Designing a minibinder against a Nocardiopsaceae stress-induced transcription regulator

Our target is a stress-induced transcription regulator from Nocardiopsaceae, or possibly one domain of it: MTTPTRHSAAAELIADFVSTGAGLADRADLARFLREHRLATEGAIPITLADLDEAIALRDGIRAVLERRAEPDHEAIARGQKVLDGLRVTVRLQASREAPVPLTPAVVDEVRRGLARIAGAWAVVLSTGEWRHMRL

We start from this 68-residue minibinder: SEEEEAEAFARYLRRNWRELFSLIRRRAALDPDGVVDPGDPDSVTISVSLAIKIMLAFRRQYLAAASQ

Here is the predicted structure of the unmutated complex.
Amino acid sequence: MTTPTRHSAAAELIADFVSTGAGLADRADLARFLREHRLATEGAIPITLADLDEAIALRDGIRAVLERRAEPDHEAIARGQKVLDGLRVTVRLQASREAPVPLTPAVVDEVRRGLARIAGAWAVVLSTGEWRHMRL
Amino acid sequence: SEEEEAEAFARYLRRNWRELFSLIRRRAALDPDGVVDPGDPDSVTISVSLAIKIMLAFRRQYLAAASQ
């Protein structure tokens, strides 16, 4: 039996990302997440501890926003914001085959590209207002 | 409903994408971390933070107009 109700693809990715709980304990966990969501290739992905720290900070910041507590976790939000400040997205006027061309960043940058895709999904969810309908 | 509003805004973004893209490109030229390639007028690279700020500003304009 399939679940018929879905948020947008961006919202689903964000919901899955923030639901990892203790599931980003190490670099292998991050690699698994990226592969499962097709944000990285199926081969070996070099991941640094700094990459993991950024992923955790981003997850915790997004989660803090979505929780909407009366006393927000401003430190978590600020750490997530710093990750967003450093992640880059390329915006295109129209789709082209070159936009999805495998522009392979340096091997170290593949993880950052995956994180940028997650951050881009968050940008869409936040800017469209869809985040208001997401419940943790 | 807020779900209908989010979908309506997504339609607005698609219809007004050229205007939004032009704004993003102009802001990228002013950002030290922005990358604007004169040889590729149909793309621009910015931080996610800047993208969010610009898109939220666009949404505020949309909501103000929709309240008329």
């Amino acid at each position: 039996m399939t679940t018929p109700t879905r948020h947008s693809a961006a919202a689903e990715l964000i919901a899955d990302f923030v639901s990892t709980g203790a599931g980003l304990a190490d670099r292998a966990d991050l690699a698994r997440f990226l592969r499962e969501h097709r944000l990285a290739t199926e081969g070996a992905i070099p991941i640094t501890l700094a990459d993991l720290d950024e992923a955790i900070a981003l997850r915790d910041g997004i989660r803090a926003v979505l929780e909407r507590r009366a006393e927000p976790d401003h430190e978590a939000i600020a750490r997530g914001q710093k990750v967003l400040d450093g992640l880059r997205v390329t915006v295109r006027l129209q789709a082209s085959r070159e936009a999805p061309v495998p522009l392979t960043p340096a091997v170290v940058d593949e993880v950052r590209r995956g994180l940028a895709r997650i951050a881009g999904a968050w940008a869409v969810v936040l800017s469209t207002g869809e985040w208001r309908h997401m419940r943790l | 409903s807020e779900e209908e509003e989010a979908e309506a805004f997504a339609r607005y973004l698609r219809r007004n994408w050229r205007e939004l893209f032009s704004l993003i490109r102009r802001r990228a030229a002013l950002d030290p971390d922005g990358v604007v390639d004169p040889g590729d007028p149909d793309s621009v690279t910015i931080s996610v933070s800047l993208a969010i700020k610009i898109m939220l500003a666009f949404r505020r304009q949309y909501l103000a107009a929709a309240s008329q």

The site combines an exposed target strand, Arg88 to Arg92, with a neighbouring helical surface. The binder pairs a short strand with the target's, through backbone hydrogen bonds from Val44 and Ile46. Its first helix lays Trp17 and Phe21 over target Val91 to Leu93, while its second sets Val48 and Ile52 against the target's helices. Residue numbers above 68 always belong to the target, and lower ones are the binder's unless I say otherwise.

Every structure and every effect on binding here is computed by a predictive model, and none is measured. Each mutant is built on and compared with the best design so far, which I call the working design.

1. Glu2Trp+Ser47Trp comes out far behind in the prediction. In the working design, Glu2, at the tip of the first helix, lies against target Arg132 and hydrogen-bonds to His133, while Ser47, on the strand, only grazes the target. The mutant cannot be placed on the target with any certainty, so we have no new contacts to read. Bulk beside the paired strands may be the trouble, but we cannot separate the two edits.

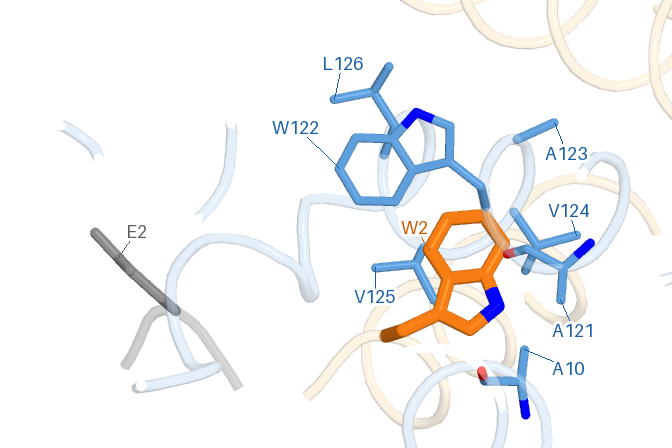
Glu2Trp is shown with the mutant laid onto the earlier design's pose, the old side chain in gray, the new one in orange, and target residues, including Trp122 and Leu126, in blue. Each close-up shows one of several predicted models, with close polar atoms joined by dashes; some don't hold up in repeat predictions, and the text doesn't count them.

2. Ile46Val is predicted to be neutral. This strand residue keeps its backbone hydrogen bond to target Val89, although the shorter side chain no longer reaches Val91. I infer that the pairing matters more here than the extra carbon. Neutral edits are not carried forward, so Ile46 stays.

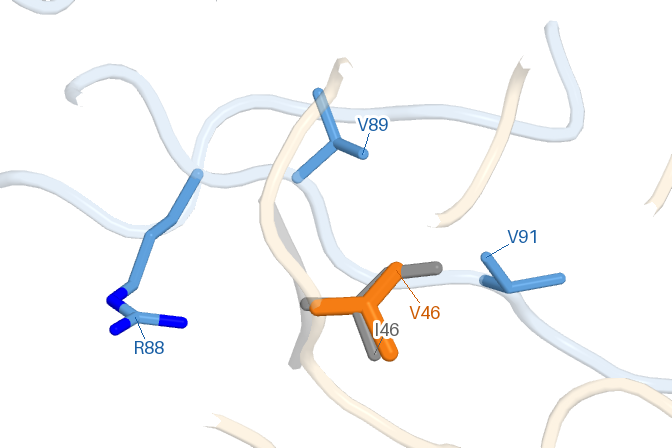
Ile46Val is shown beside target Arg88, Val89 and Val91.

3. With Trp17Leu+Gly34Glu, the prediction comes out level. Trp17 covers target Val91 to Leu93 and hydrogen-bonds to the backbone there, whereas leucine hardly reaches that stretch. Meanwhile Glu34, in the binder's loop, gains a salt bridge to target Arg88. The gain may offset the loss, or neither may matter much.

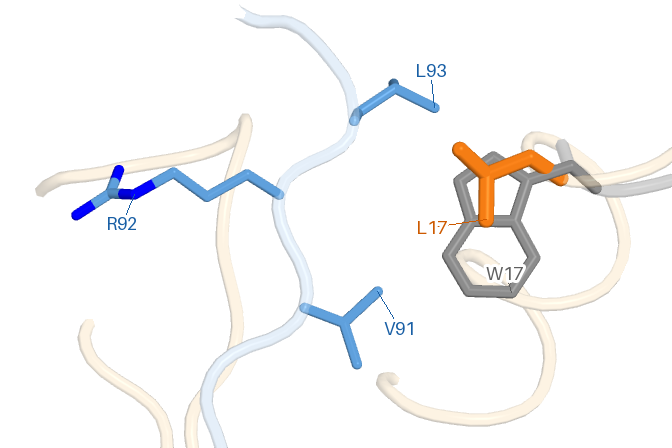
Trp17Leu is shown with target Val91, Arg92 and Leu93.

4. Glu2Asp is neutral in the prediction. Aspartate keeps the charge but is one carbon shorter, and it gives up the hydrogen bond to target His133 and most of the contact with Arg132. This tip of the helix apparently contributes little.

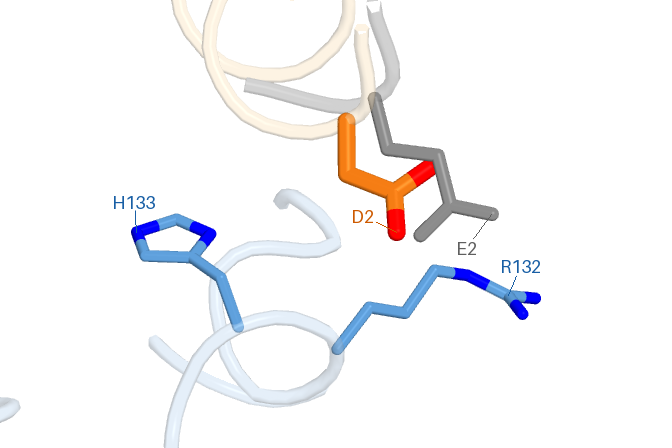
Glu2Asp appears next to target Arg132 and His133.

5. Val44Ile+Arg59Asn is predicted to be deleterious. Ile44 preserves the strand's backbone bond to target Val91. In the second helix, Arg59 reaches the backbone of target Ser127 and Thr128, and the shorter asparagine loses those hydrogen bonds. That is the more visible change, though either edit could be responsible.

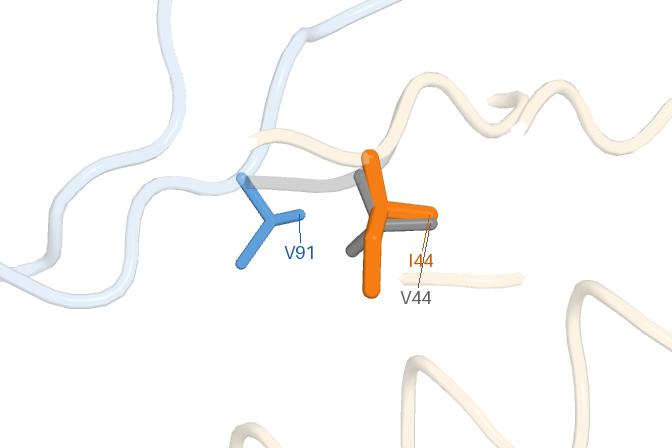
Val44Ile is drawn with target Val91.

6. Glu2Pro+Ile52Gln ties with the working design in the prediction. Pro2 still touches target His133. Ile52 rests on target Ala123 and Leu126; glutamine keeps the Leu126 contact and hydrogen-bonds to Gln81. However, binder Ser49 loses its own bonds to Gln81 and the nearby backbone, so we may simply be trading polar contacts.

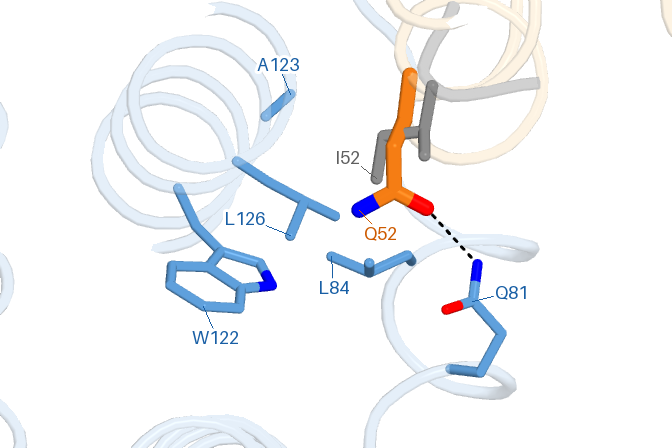
Ile52Gln is shown among target Gln81, Ala123 and Leu126.

7. For Ser47Pro, the predicted effect is neutral. Both side chains only skim target Leu84, Asp85, Leu87 and Arg88. Nearby, Ser49 exchanges some hydrogen bonds for contact with Leu84. The junction between the strand and the second helix seems able to accommodate proline's rigid ring.

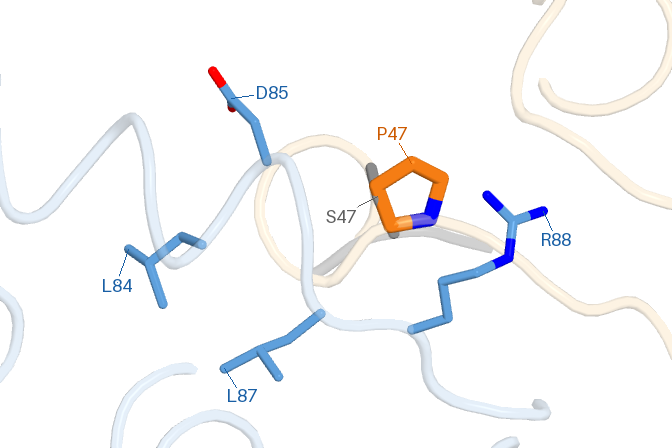
Ser47Pro appears with target Leu84, Asp85, Leu87 and Arg88.

8. Trp17Phe comes out ahead in the prediction. Phenylalanine gives up tryptophan's hydrogen bonds to the target backbone, but still covers Val91 to Leu93 and now also meets Val101 and Pro102. Along the same helix, Leu13 and Leu20 gain contact with target Val101, and Ala6 with Glu130. My reading is that the smaller aromatic ring lets the helix settle against this nonpolar loop, while filling space that leucine leaves open. The working design now carries Phe17.

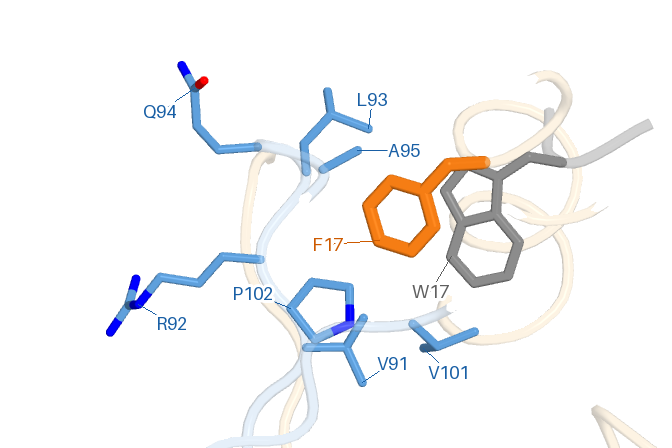
Trp17Phe is shown with target Val91 to Ala95, Val101 and Pro102.

9. Thr45Ser+Met55Gln is predicted to be strongly deleterious. On the strand, Thr45 leans on target Arg88 and hydrogen-bonds to Thr90, while serine bonds to Arg88 instead. In the second helix, Met55 touches target Val101, Val124 and Ser127, and glutamine keeps only Ser127. A polar amide is probably a poor partner for two valines, although the strand edit may share the blame.

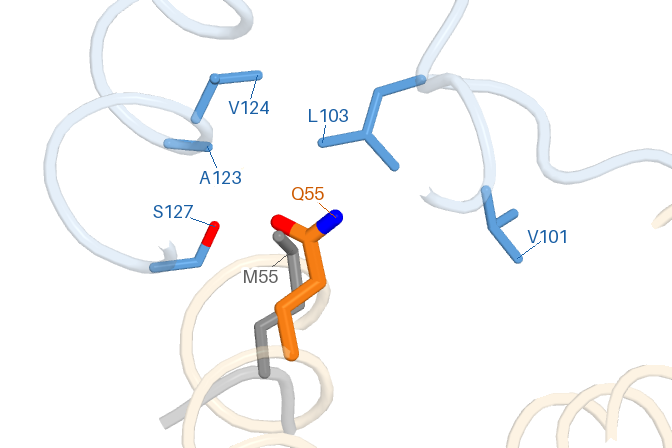
Met55Gln is drawn among target Val101, Val124 and Ser127.

10. Arg14Leu+Asp33Asn falls behind in the prediction. From the first helix, Arg14 stretches along target Arg97, Ala99 and Pro100, whereas leucine just brushes Pro100. In the binder's loop, Asn33 still hydrogen-bonds to target Arg88 but lacks the charge for aspartate's salt bridge. Lost reach, lost charge or both could account for the result.

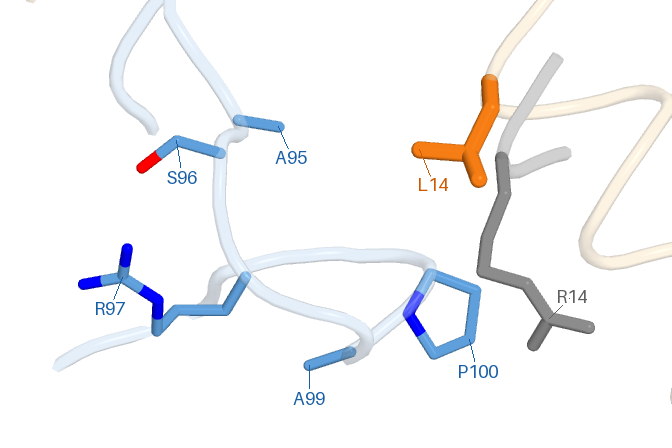
Arg14Leu appears beside target Arg97, Ala99 and Pro100.

11. The prediction puts Arg14Glu+Met55Ser far behind. Glu14 makes no lasting contact with the target loop that arginine lies along, and little Ser55 loses both target valines and scarcely meets Ser127. Contacts from binder residues 2, 3 and 6 drop away too. Both mutants with a polar residue at 55 thus fare badly, which is suggestive, but neither isolates that edit.

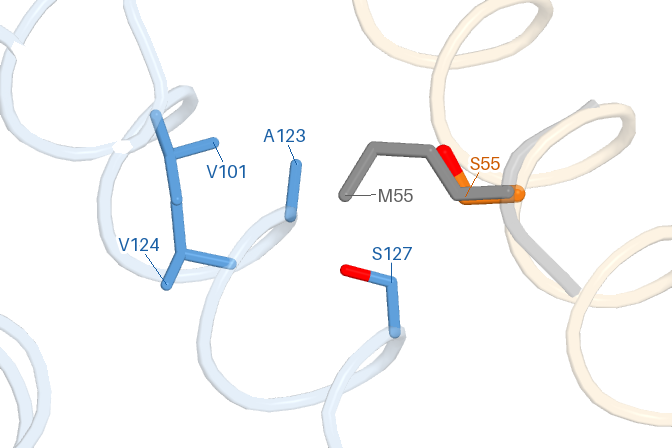
Met55Ser is shown with target Val101, Ala123, Val124 and Ser127.

12. Leu13Tyr is strongly deleterious in the prediction. Like leucine, tyrosine sits on target Pro100 and Val101, and it even adds hydrogen bonds to their backbone. Yet the start of the helix loses contacts with target Glu130, Arg132 and His133. Perhaps the large, rigid ring levers the helix away, at a cost the new bonds cannot repay.

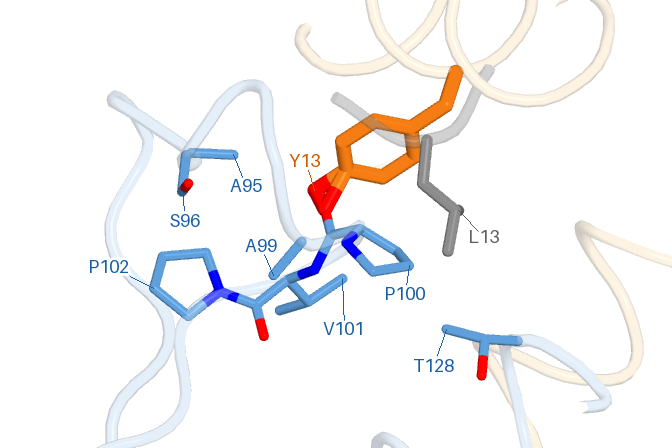
Leu13Tyr is drawn with target Ala99 to Pro102 and Thr128.

13. Leu20Tyr lands far behind in the prediction. Leu20 touches target Val101, but tyrosine finds no stable partner on the target. In addition, Met55 loses Val101 and Val124, and Phe17 loses Arg92. Because the losses span both binder helices, I suspect that the bigger, more polar side chain disturbs how they fit together.

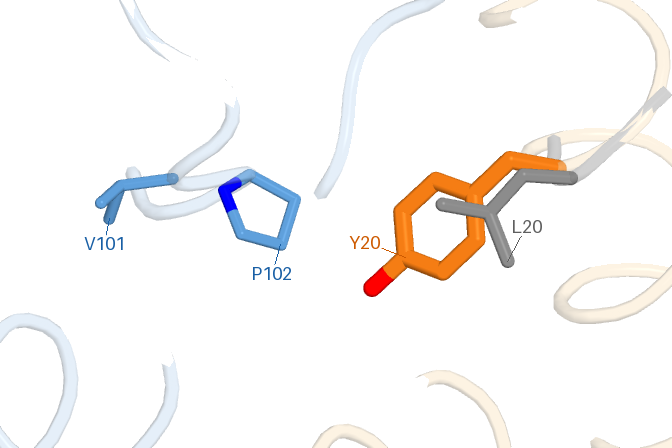
Leu20Tyr appears near target Val101 and Pro102.

14. Phe21Leu has a large deleterious effect on predicted binding. The phenyl ring spans target Val91, Arg92 and Leu93, while leucine reaches only Leu93. Farther off, Ala6 loses Glu130 and Met55 loses Val124. Being hydrophobic is apparently not enough here: covering the target strand seems to take a broad, flat side chain.

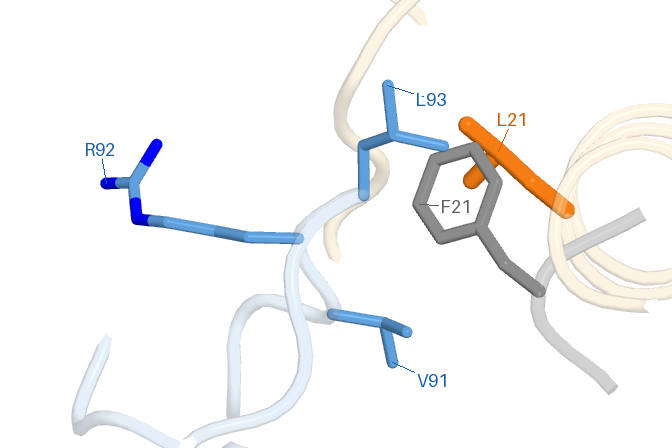
Phe21Leu is shown against target Val91, Arg92 and Leu93.

15. Ala6Gly+Leu20Ile comes out behind in the prediction. Without its methyl group, residue 6 loses target Glu130, and isoleucine at 20 does not hold leucine's contact with Val101. Both replacements also favor helices less than the originals do, so a less stable first helix is another possible cause. We cannot tell which edit costs more.

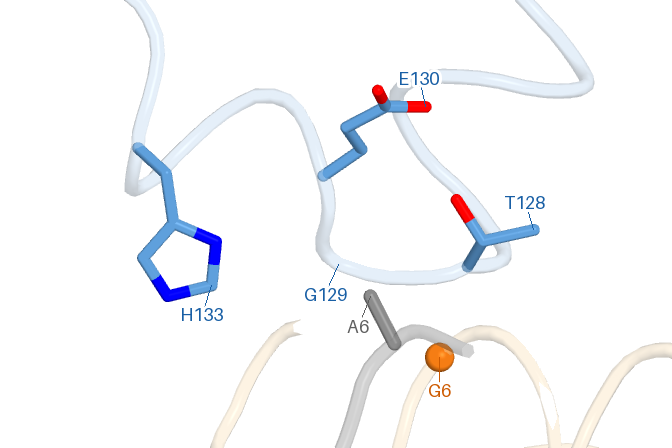
Ala6Gly is drawn with target Thr128, Gly129, Glu130 and His133.

16. Leu13Met+Ala65Leu is predicted to be beneficial. Met13 keeps leucine's contacts with target Pro100 and Val101, and residue 65, late in the second helix, has no regular target contact before or after. Elsewhere, Ala6 gains Thr128, Phe9 gains Ser127 and Met55 gains Ala123, while Leu20 leaves Val101, and Asp40 and Ser43 let go of Arg92. Flexible methionine may allow a closer fit where tyrosine does not, but Leu65 could be helping indirectly. Both edits join Phe17 in the working design.

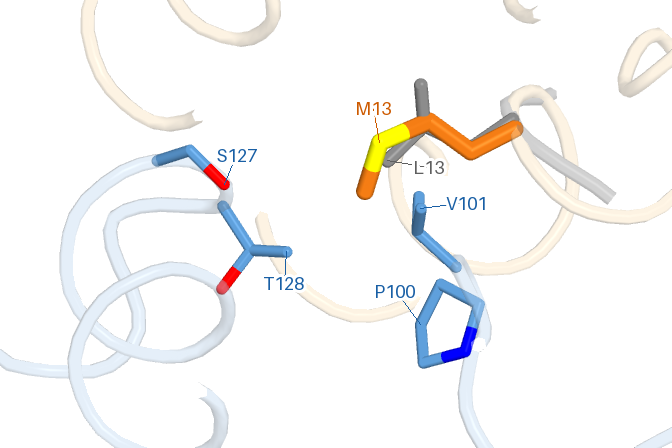
Leu13Met appears with target Pro100, Val101, Ser127 and Thr128.

17. With Phe9Ile+Arg59Glu, the mutant is far behind in the prediction. In the working design, Phe9 of the first helix rests on target Ser127 and Thr128, while Arg59, now without its earlier hydrogen bonds, sits near the like charge of Arg132. Reversing that charge looks attractive on paper, yet the model finds no reliable arrangement for the complex. Losing the aromatic ring may be responsible, but there are no new contacts to settle it.

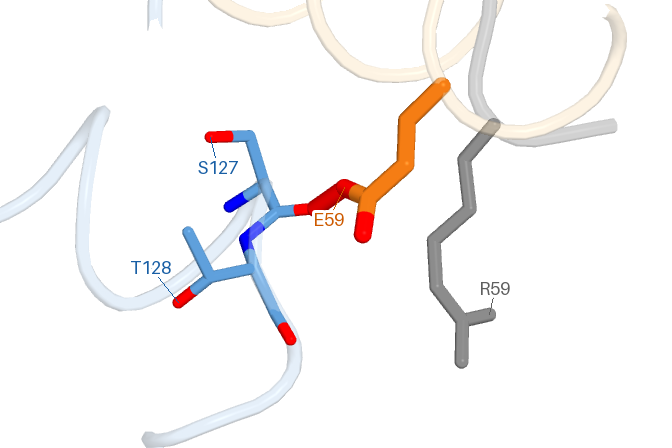
Arg59Glu is shown near target Ser127 and Thr128.

18. Ala6Ser is predicted to be neutral. Alanine touches target Thr128 and Glu130; serine touches Gly129 and Glu130 and hydrogen-bonds to His133. At this polar edge, the new bond may be worth little more than the bonds to water it replaces. Ala6 stays.

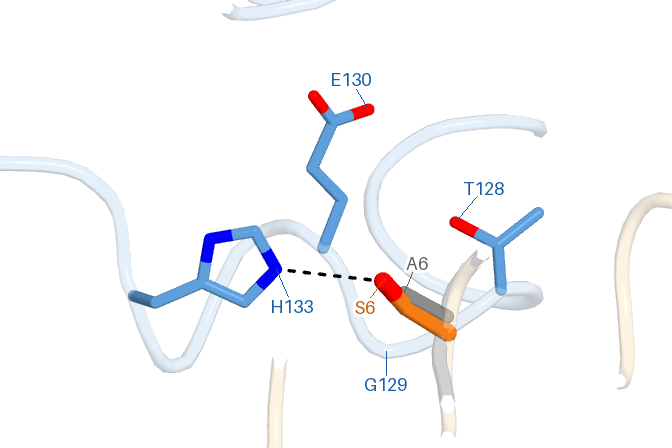
Ala6Ser is drawn beside target Thr128, Gly129, Glu130 and His133.

The best design overall is therefore Trp17Phe+Leu13Met+Ala65Leu, which has a confidently modelled interface and comes out far ahead of the start in the prediction: SEEEEAEAFARYMRRNFRELFSLIRRRAALDPDGVVDPGDPDSVTISVSLAIKIMLAFRRQYLALASQ

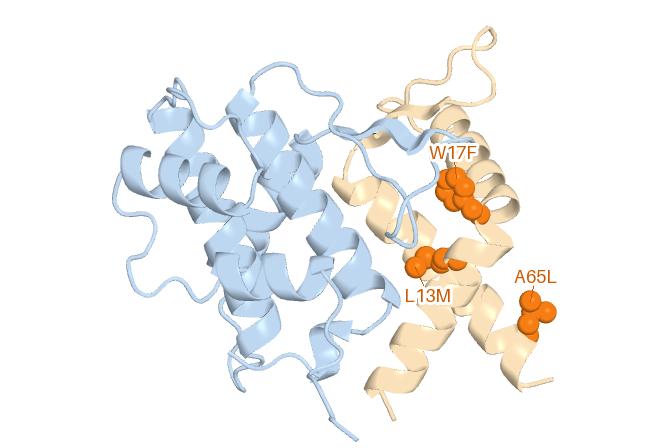
The whole final complex is shown with the target in pale blue, the binder in pale orange, and the side chains from Trp17Phe+Leu13Met+Ala65Leu as orange spheres.

So what does this target want from a binder? The predictions favor a paired strand flanked by closely fitted nonpolar side chains. Binder residues 42, 44 and 46 make backbone hydrogen bonds to target Leu93, Val91 and Val89. Val48 nestles among target Leu84, Leu87, Val89 and Ala119, and Ser49 bonds to Gln81 and Asp85, although no mutant tests those two positions.

On the first helix, the clearest predicted preferences are for phenylalanine, over tryptophan at 17 and over leucine at 21. Around target Val101, the predictions favor nonpolar, nonaromatic side chains: leucine at 20, and methionine at 13 and 55. They also support keeping Phe9, Arg14, Asp33 and Arg59, though the evidence for these, as for the methionines, comes from paired edits. Position 6 accepts alanine or serine, and positions 2, 46 and 47 tolerate modest changes.

What the predictions disfavor is tyrosine at 13 or 20, loss of the ring at 21 and, less certainly, a polar residue at 55. Extra hydrogen bonds bring no predicted gain in these mutants, so look first at how well the nonpolar surfaces fit.